The surface that this nanobody covered on the epsilon subunit of F0F1 ATP synthase from Bacteroidota was made mostly of beta strands, with loops at its margins. It mixed nonpolar side chains with lysines and other polar groups.

Target sequence: MKPYLFLQIISPEKTLFKGNVTVVRFPGKKAPFVVLKDHAPIMSLLEQGVISFEGEFGKKNIPVTGGFVQVKKNRVYACIDPIISDV

Starting nanobody: QWQLVESGGGLVQAGGSLRLSCTASGFTFSTHWMAWYRQTAGNEREWVAFIFPKGNTIYAKSVKGRFTISRDNAKNTVYLQMNSLKPEDTAVYYCATIDVSGSPDGLTDYWGQGTPVTVSS

This is the structural model for those sequences.
Amino acid sequence: MKPYLFLQIISPEKTLFKGNVTVVRFPGKKAPFVVLKDHAPIMSLLEQGVISFEGEFGKKNIPVTGGFVQVKKNRVYACIDPIISDV
Amino acid sequence: QWQLVESGGGLVQAGGSLRLSCTASGFTFSTHWMAWYRQTAGNEREWVAFIFPKGNTIYAKSVKGRFTISRDNAKNTVYLQMNSLKPEDTAVYYCATIDVSGSPDGLTDYWGQGTPVTVSS
């Protein structure tokens, strides 16, 4: 009855999100792709774009300049490039 | 206290242009990415554009090539230049950012009060 994935999005500075989601969309280097419950294992590089995800909290969007994502056993771990810039 | 105040909305003819502004206070503007979202009646807010601290940008497909997001860190201000406006661009436009200094389990979204834009045919 729980169609949830566990999503964790981290950067070198901090964890940006962790929690249950029903869907997450990634800006994959080859093409955008969508992860739902029971998605096959995948590792993908990310290009500049937006990670979009939804859960009981609603919709959230995180802009990224790059990173990578690993999906396995309904767990999704995204490591993104730094979000804070020194001037 | 974090504040975002939008301005520059109004009524404009299709094909026209409008420039929105958003002044921020209460946080270190120069280190945060900023966003414009919009909301049509009866729908969820949707992102329009993002700008990173270093100035690189991301646009929604529906506005790419017509809209330009920019920032002025000295004025704590983010802009949205909207050209070649269409009736479907009619919405309330919101400036937004996310507090990344908070709890590790979530993002706290901050929004302005919005500035309405109406594009007549």
């Amino acid at each position: 009855m729980k169609p949830y994935l566990f999503l964790q999005i981290i950067s070198p500075e901090k964890t940006l999100f962790k929690g249950n989601v029903t869907v997450v969309r990634f800006p994959g280097k080859k093409a955008p792709f969508v992860v739902l419950k029971d998605h096959a294992p995948i590792m993908s590089l990310l290009e500049q774009g937006v990670i979009s995800f939804e859960g009981e909290f609603g919709k959230k969007n995180i802009p990224v300049t790059g990173g990578f994502v690993q999906v396995k056993k309904n767990r999704v771990y995204a490591c993104i490039d730094p979000i804070i810039s020194d001037v | 206290q974090w504040q975002l105040v939008e301005s520059g909305g109004g009524l404009v003819q299709a094909g026209g242009s409008l420039r929105l502004s958003c002044t921020a206070s209460g946080f270190t503007f120069s280190t945060h990415w900023m966003a414009w979202y919009r909301q049509t009646a009866g729908n969820e807010r949707e992102w329009v554009a993002f700008i990173f601290p270093k100035g690189n940008t991301i646009y929604a497909k529906s506005v790419k090539g017509r809209f330009t997001i920019s920032r002025d860190n000295a004025k704590n201000t983010v802009y949205l230049q909207m050209n070649s406006l269409k009736p479907e661009d009619t919405a309330v436009y919101y400036c937004a950012t996310i507090d990344v200094s908070g709890s590790p389990d979530g993002l706290t979204d901050y929004w302005g009060q919005g500035t309405p834009v109406t594009v007549s045919s």

All structures and outcomes here were computed, and none was backed by experiment. Residues are numbered sequentially along each chain, without an antibody numbering scheme.

In the starting model, the binder's Trp33, Trp47, Phe50, Phe52 and Ile58 gathered around the target's Val50 and Pro63, while its third binding loop, CDR3, reached target residues including Lys14, Lys60 and Ile62. Each round altered the best design so far, called the template.

## Round 1: Trp33

Valine in place of Trp33, in the binder's CDR1, was predicted to destabilize the complex severely. The tryptophan had rested against the target's Pro63, and the variant had no reliable binding pose. Aromatic faces pack well on proline rings, and valine was probably too short to fill that space. The template stayed as it was.

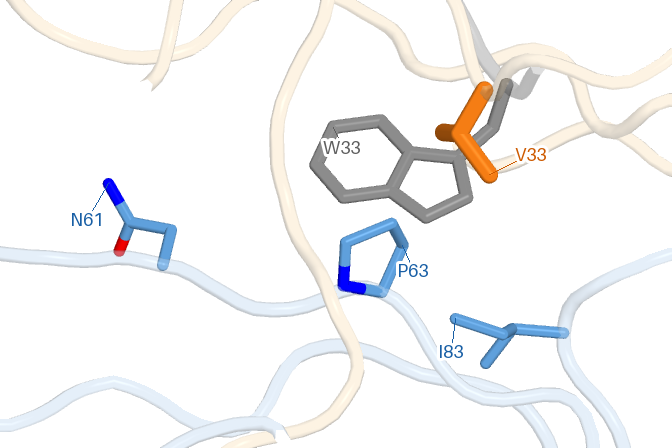
Valine (orange) in place of Trp33 (gray), laid onto the template's pose, with target residues Asn61, Pro63 and Ile83 in blue. Only one of the repeated predictions is pictured each time, with dashes for its possible hydrogen bonds; the text goes by what most predictions agree on, which may be fewer bonds.

## Round 2: Phe52

Tryptophan in place of Phe52, in CDR2, brought a large predicted loss and was discarded. Phenylalanine had lain along the target's Pro63, Val64 and Thr65, whereas the variant could not be placed with confidence. Both side chains are aromatic, so the size or shape of the ring may have mattered.

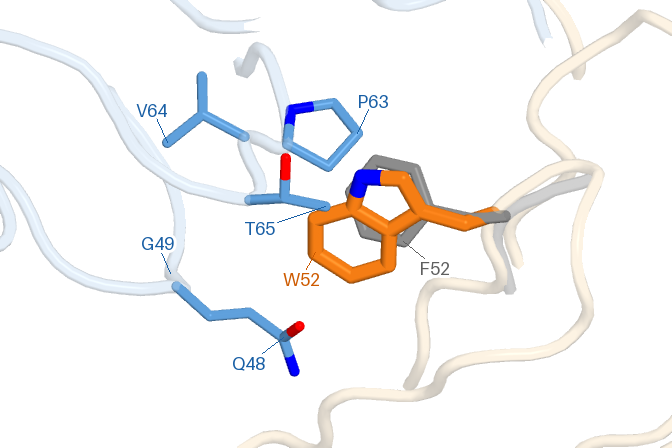
Tryptophan in place of Phe52, overlaid on the template's pose near target Pro63, Val64 and Thr65.

## Round 3: Ile98

Glutamine in place of Ile98, in CDR3, was predicted to improve binding. Isoleucine had only grazed the target's Asn61, but glutamine formed a hydrogen bond to that residue's backbone. An amide can satisfy an exposed backbone group on a strand as a hydrocarbon cannot, which plausibly explained the gain. This variant became the template.

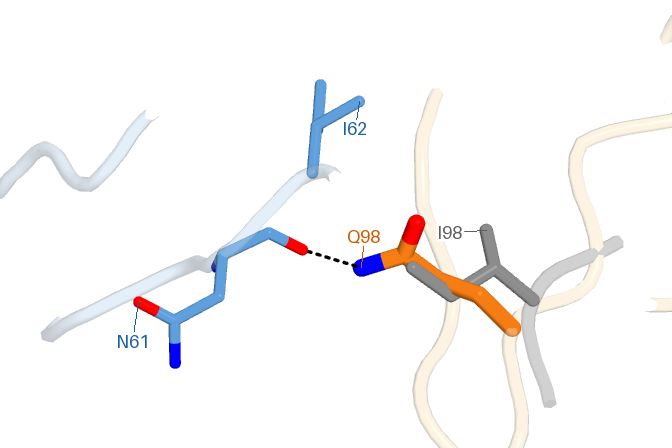
Glutamine in place of Ile98, beside target Asn61 and Ile62.

## Round 4: Leu107

Aspartate in place of Leu107, in CDR3, was strongly disfavored by the calculation. In the template, leucine nestled against the target's Phe17 and Ile62. The variant gave no dependable pose and was dropped. Burying a carboxylate among nonpolar side chains strips away its water without offering a partner, a likely cost here.

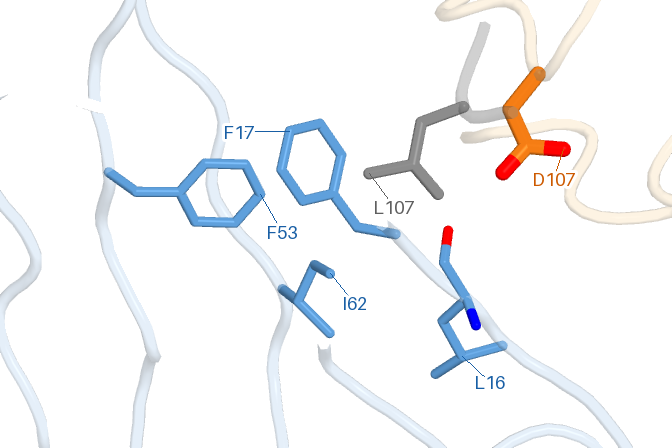
Aspartate in place of Leu107, laid onto the template's pose among target Leu16, Phe17, Phe53 and Ile62.

## Round 5: Thr31 and Leu107

Tyrosine in place of the binder's Thr31, together with tryptophan in place of Leu107, was predicted to be very harmful. Thr31, in CDR1, had just brushed the target's Ile84, while Leu107 had sat against Phe17 and Ile62. No convincing complex emerged. Tryptophan may have been too bulky, but its effect could not be separated from the tyrosine's, and neither was kept.

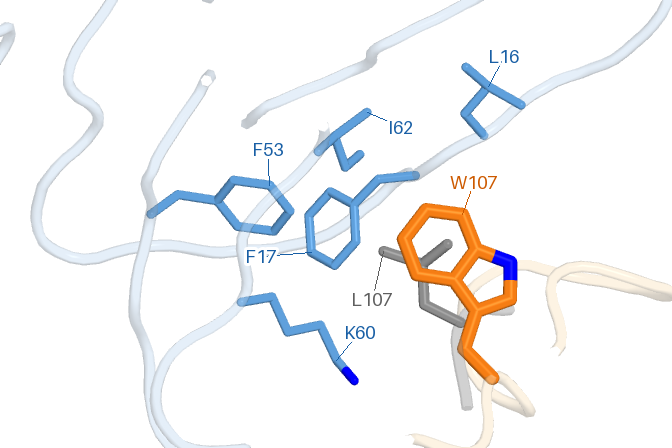
Tryptophan in place of Leu107, with target Leu16, Phe17, Phe53 and Ile62.

## Round 6: Pro53

With lysine in place of Pro53, in CDR2, the calculation predicted a large loss. Proline had made only glancing contact with the target's Ile83, too little to explain why the variant lacked a reliable pose. Its rigid ring may have shaped the loop that presented the neighboring Phe52. The template kept its proline.

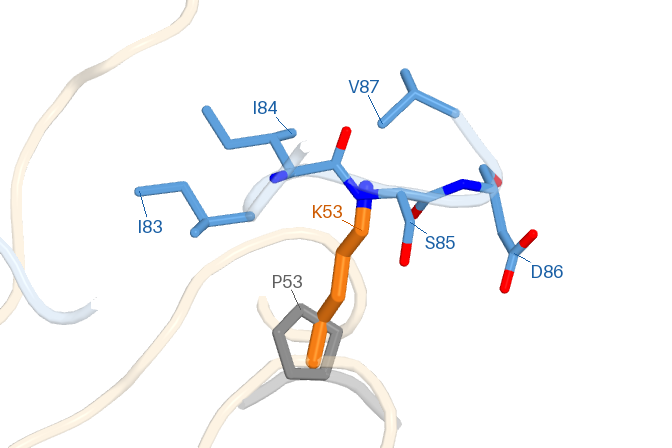
Lysine in place of Pro53, overlaid on the template's pose beside target Ile83 through Val87.

## Round 7: Leu107 and Asp109

Valine in place of Leu107 and asparagine in place of Asp109, both in CDR3, were predicted to impair binding greatly. Leucine had contacted the target's Phe17 and Ile62, and aspartate had formed a salt bridge with its Lys60. Valine has less reach and asparagine has no charge, so either could have left the variant's pose uncertain. Both were set aside.

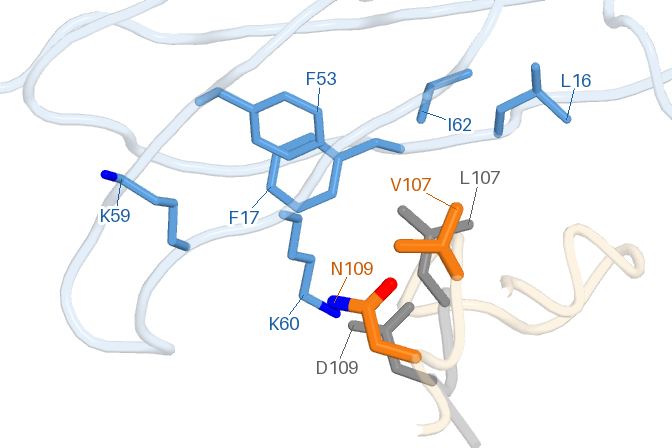
Valine in place of Leu107 and asparagine in place of Asp109, near target Phe17, Lys60 and Ile62.

## Round 8: Asp109

Arginine in place of the binder's Asp109 was predicted to destabilize the complex sharply. The change put a positive charge where a negative one had paired with the target's Lys60, and no trustworthy pose was found. Attraction had probably turned into repulsion, and the template retained aspartate.

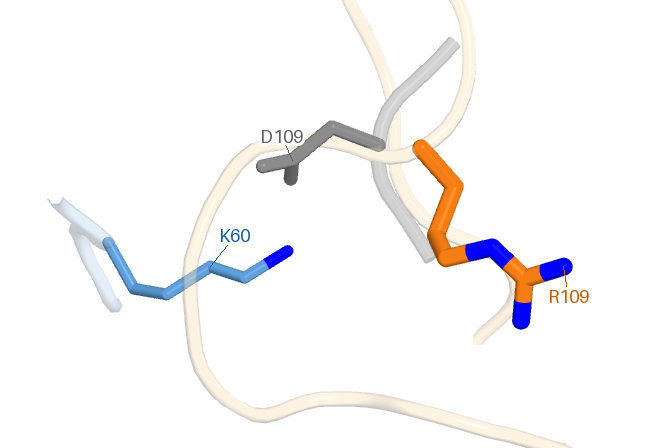
Arginine in place of Asp109, laid onto the template's pose next to target Lys60.

## Round 9: Ile58

The calculation heavily disfavored tyrosine in place of Ile58, in CDR2. Isoleucine had fitted against the target's Gln48, Gly49, Val50 and Pro63. A long, flat ring may not have suited a space occupied by a compact, branched side chain. The variant could not be positioned reliably and went no further.

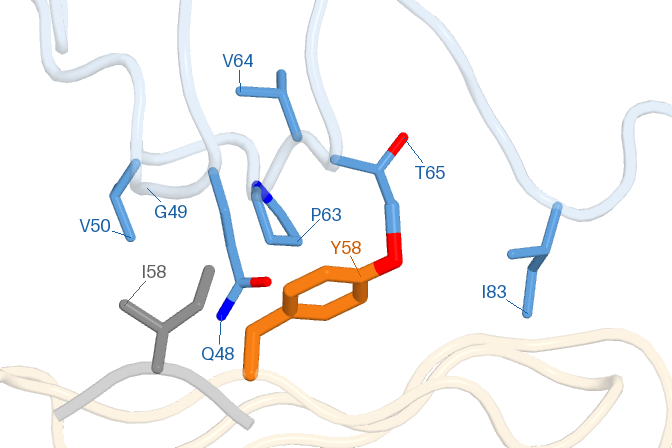
Tyrosine in place of Ile58, with target Gln48, Gly49, Val50 and Pro63.

## Round 10: Phe50

Methionine in place of Phe50, in CDR2, produced a steep predicted loss. The phenyl ring had covered the target's Val50 and Pro63, and without it the arrangement of the complex was uncertain. Methionine is also nonpolar, but its flexible chain probably made a poor substitute for a broad, rigid face. Phenylalanine stayed.

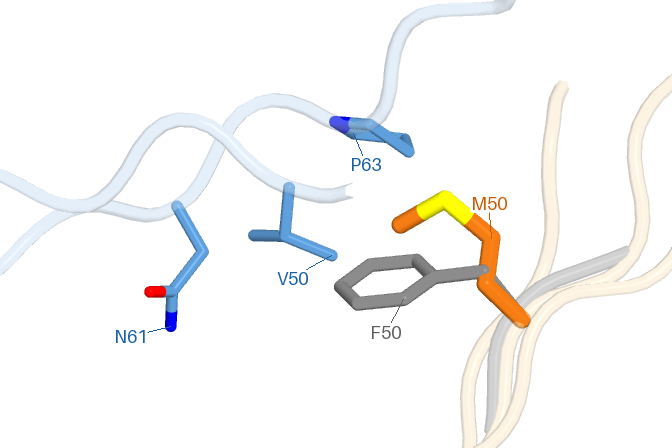
Methionine in place of Phe50, overlaid on the template's pose near target Val50, Asn61 and Pro63.

## Round 11: Phe50 again

Leucine in place of the binder's Phe50 was predicted to be very harmful too, and was not kept. Again no credible pose replaced the packing against the target's Val50 and Pro63. With two aliphatic substitutes disfavored, this position seemed to need the aromatic ring beyond mere hydrophobicity.

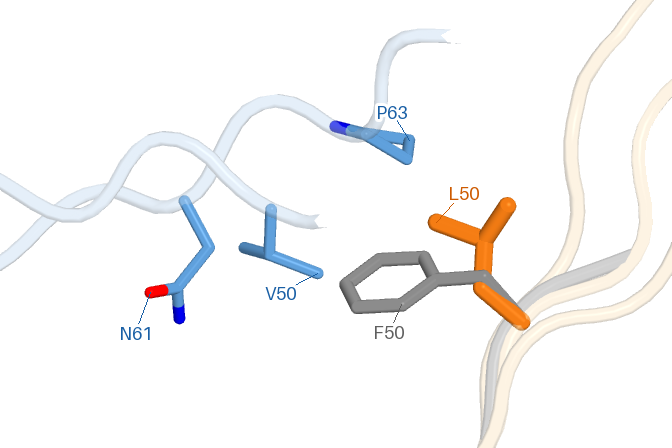
Leucine in place of Phe50, laid onto the template's pose near target Val50, Asn61 and Pro63.

## Round 12: Lys54

Leucine in place of Lys54, in CDR2, was predicted to impair binding severely. In the template, lysine only skimmed the target's Asp86, so direct contacts did not account for the lack of a dependable pose. A positive, water-loving side chain may have suited this rim near an acidic residue. The change was rejected.

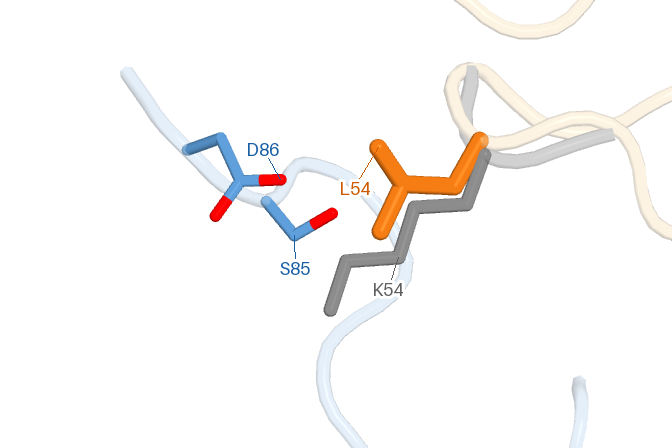
Leucine in place of Lys54, overlaid on the template's pose beside target Ser85 and Asp86.

## Round 13: Val100

Isoleucine in place of Val100, in CDR3, was predicted to be harmless, with no clear gain. The backbone hydrogen bond to the target's Lys14 and the packing on Ile84 survived, while contact with Leu16 was lost. Elsewhere, the binder's Thr31 settled against target Ile84, and its Lys54 against Ser85. These shifts may have canceled out, and the template kept valine.

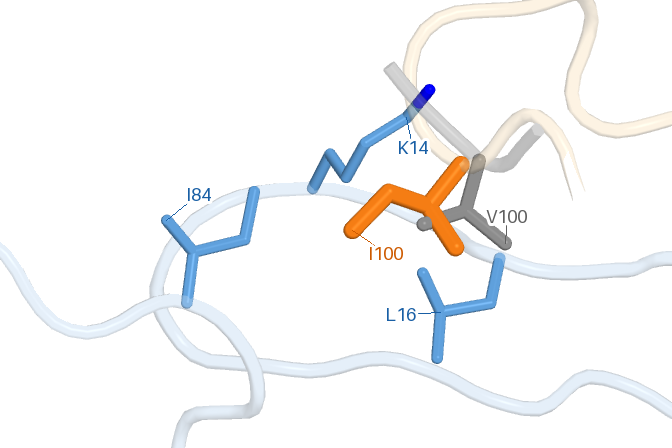
Isoleucine in place of Val100, with target Lys14, Leu16 and Ile84.

## Round 14: Phe52 and Asp109

Methionine in place of the binder's Phe52, combined with serine in place of Asp109, gave a large predicted loss. The pair removed both the ring lying on the target's Pro63, Val64, Thr65 and Ile83 and the charge paired with Lys60. No reliable pose remained. Either change could have been responsible, and both were dropped.

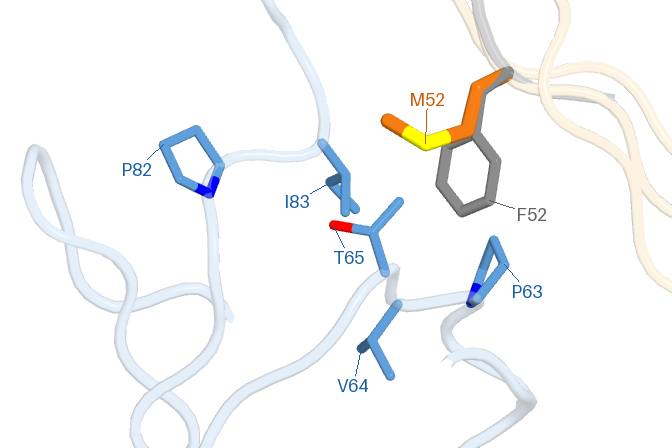
Methionine in place of Phe52, laid onto the template's pose near target Pro63, Val64, Thr65 and Ile83.

## Round 15: Ile58 again

Threonine in place of the binder's Ile58 was strongly disfavored by the calculation and was discarded. Threonine is branched like isoleucine but offers less nonpolar surface to the target's Gln48, Gly49, Val50 and Pro63, and the variant's placement was uncertain. Taken with the tyrosine result, this suggested a need for a closely fitted nonpolar side chain.

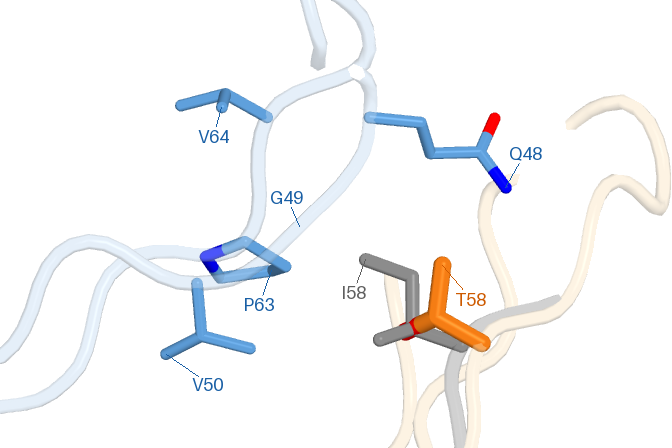
Threonine in place of Ile58, overlaid on the template's pose near target Gln48, Gly49, Val50 and Pro63.

## Round 16: Lys54 and Asp105

Arginine in place of Lys54, in CDR2, and glycine in place of Asp105, in CDR3, were together predicted to stabilize the complex. Arginine lightly touched the target's Ser85, where lysine had grazed Asp86. Asp105 had lacked any steady contact, whereas glycine brushed the target strand from Thr15 to Lys18. The binder's Thr31 also gained packing on target Ile84.

Glycine may have let CDR3 lie closer to the strand while arginine preserved the charge at the rim, but neither change was tested alone. Both entered the template.

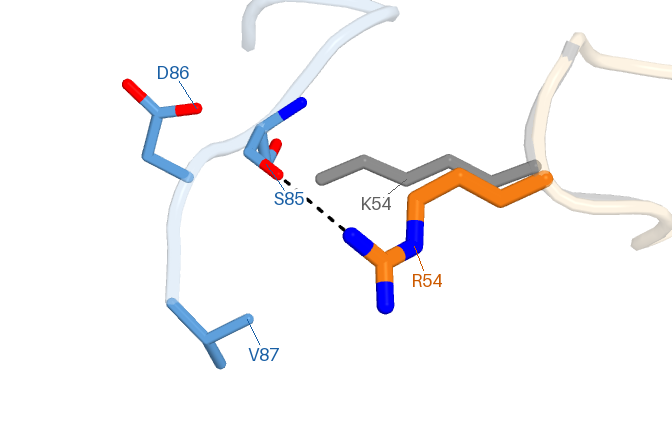
Arginine in place of Lys54, beside target Ser85, Asp86 and Val87.

## Round 17: His32 and Ser103

Asparagine in place of His32, in CDR1, with aspartate in place of Ser103, in CDR3, was predicted to impair binding. Neither position held a steady target contact before or after. However, the target's Gln48 lost its packing with the binder's Phe52 and its hydrogen bond with Asn56, suggesting an indirect effect through loop shape or orientation. Neither change was kept.

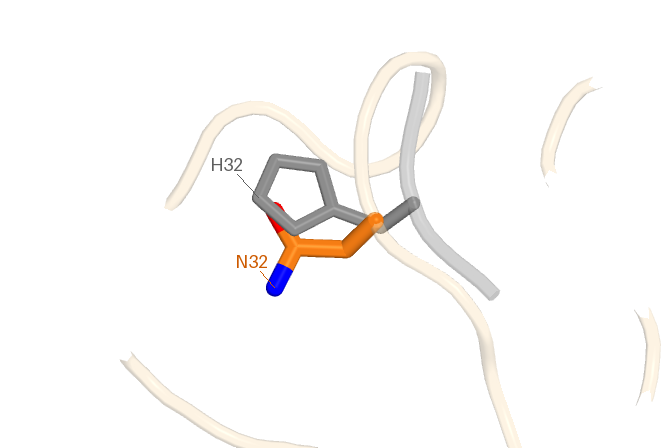
Asparagine in place of His32, with no target residue near enough to be drawn.

## What the predictions favored

The best design came from round 16 and carried Arg54, Gln98 and Gly105. It represented a large predicted gain over the start, with a confidently modelled interface.

Final nanobody: QWQLVESGGGLVQAGGSLRLSCTASGFTFSTHWMAWYRQTAGNEREWVAFIFPRGNTIYAKSVKGRFTISRDNAKNTVYLQMNSLKPEDTAVYYCATQDVSGSPGGLTDYWGQGTPVTVSS

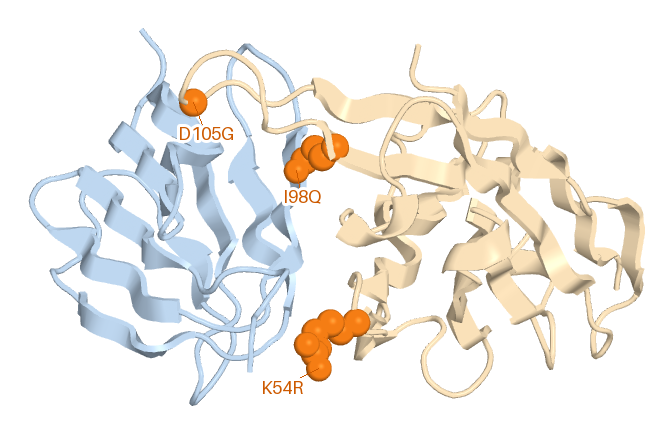
The final complex, with the target in pale blue, the binder in pale orange and the side chains that differ from the start as orange spheres.

The predictions favored a closely fitted nonpolar cover over the target's Val50 and Pro63, made of the binder's aromatic Trp33, Phe50 and Phe52, its branched Ile58 and the untested Trp47. A second patch, formed by target Leu16, Phe17 and Ile62, was best served by leucine at binder position 107.

Around that packing, they favored an acid at binder position 109 for the target's Lys60 and a glutamine at 98 for the backbone of Asn61. The model also held hydrogen bonds from binder Tyr37 to target Asn61, from Asn56 and Thr57 to Gln48, and from the backbone of position 100, where valine and isoleucine both served, to Lys14. Proline was preferred at binder position 53, and Arg54 and Gly105 were favored as a pair.

The changes to avoid, by these predictions, were resizing the binder's central nonpolar residues, trading their rings for aliphatic chains, putting an acid at 107, reversing the charge at 109 and making position 54 nonpolar.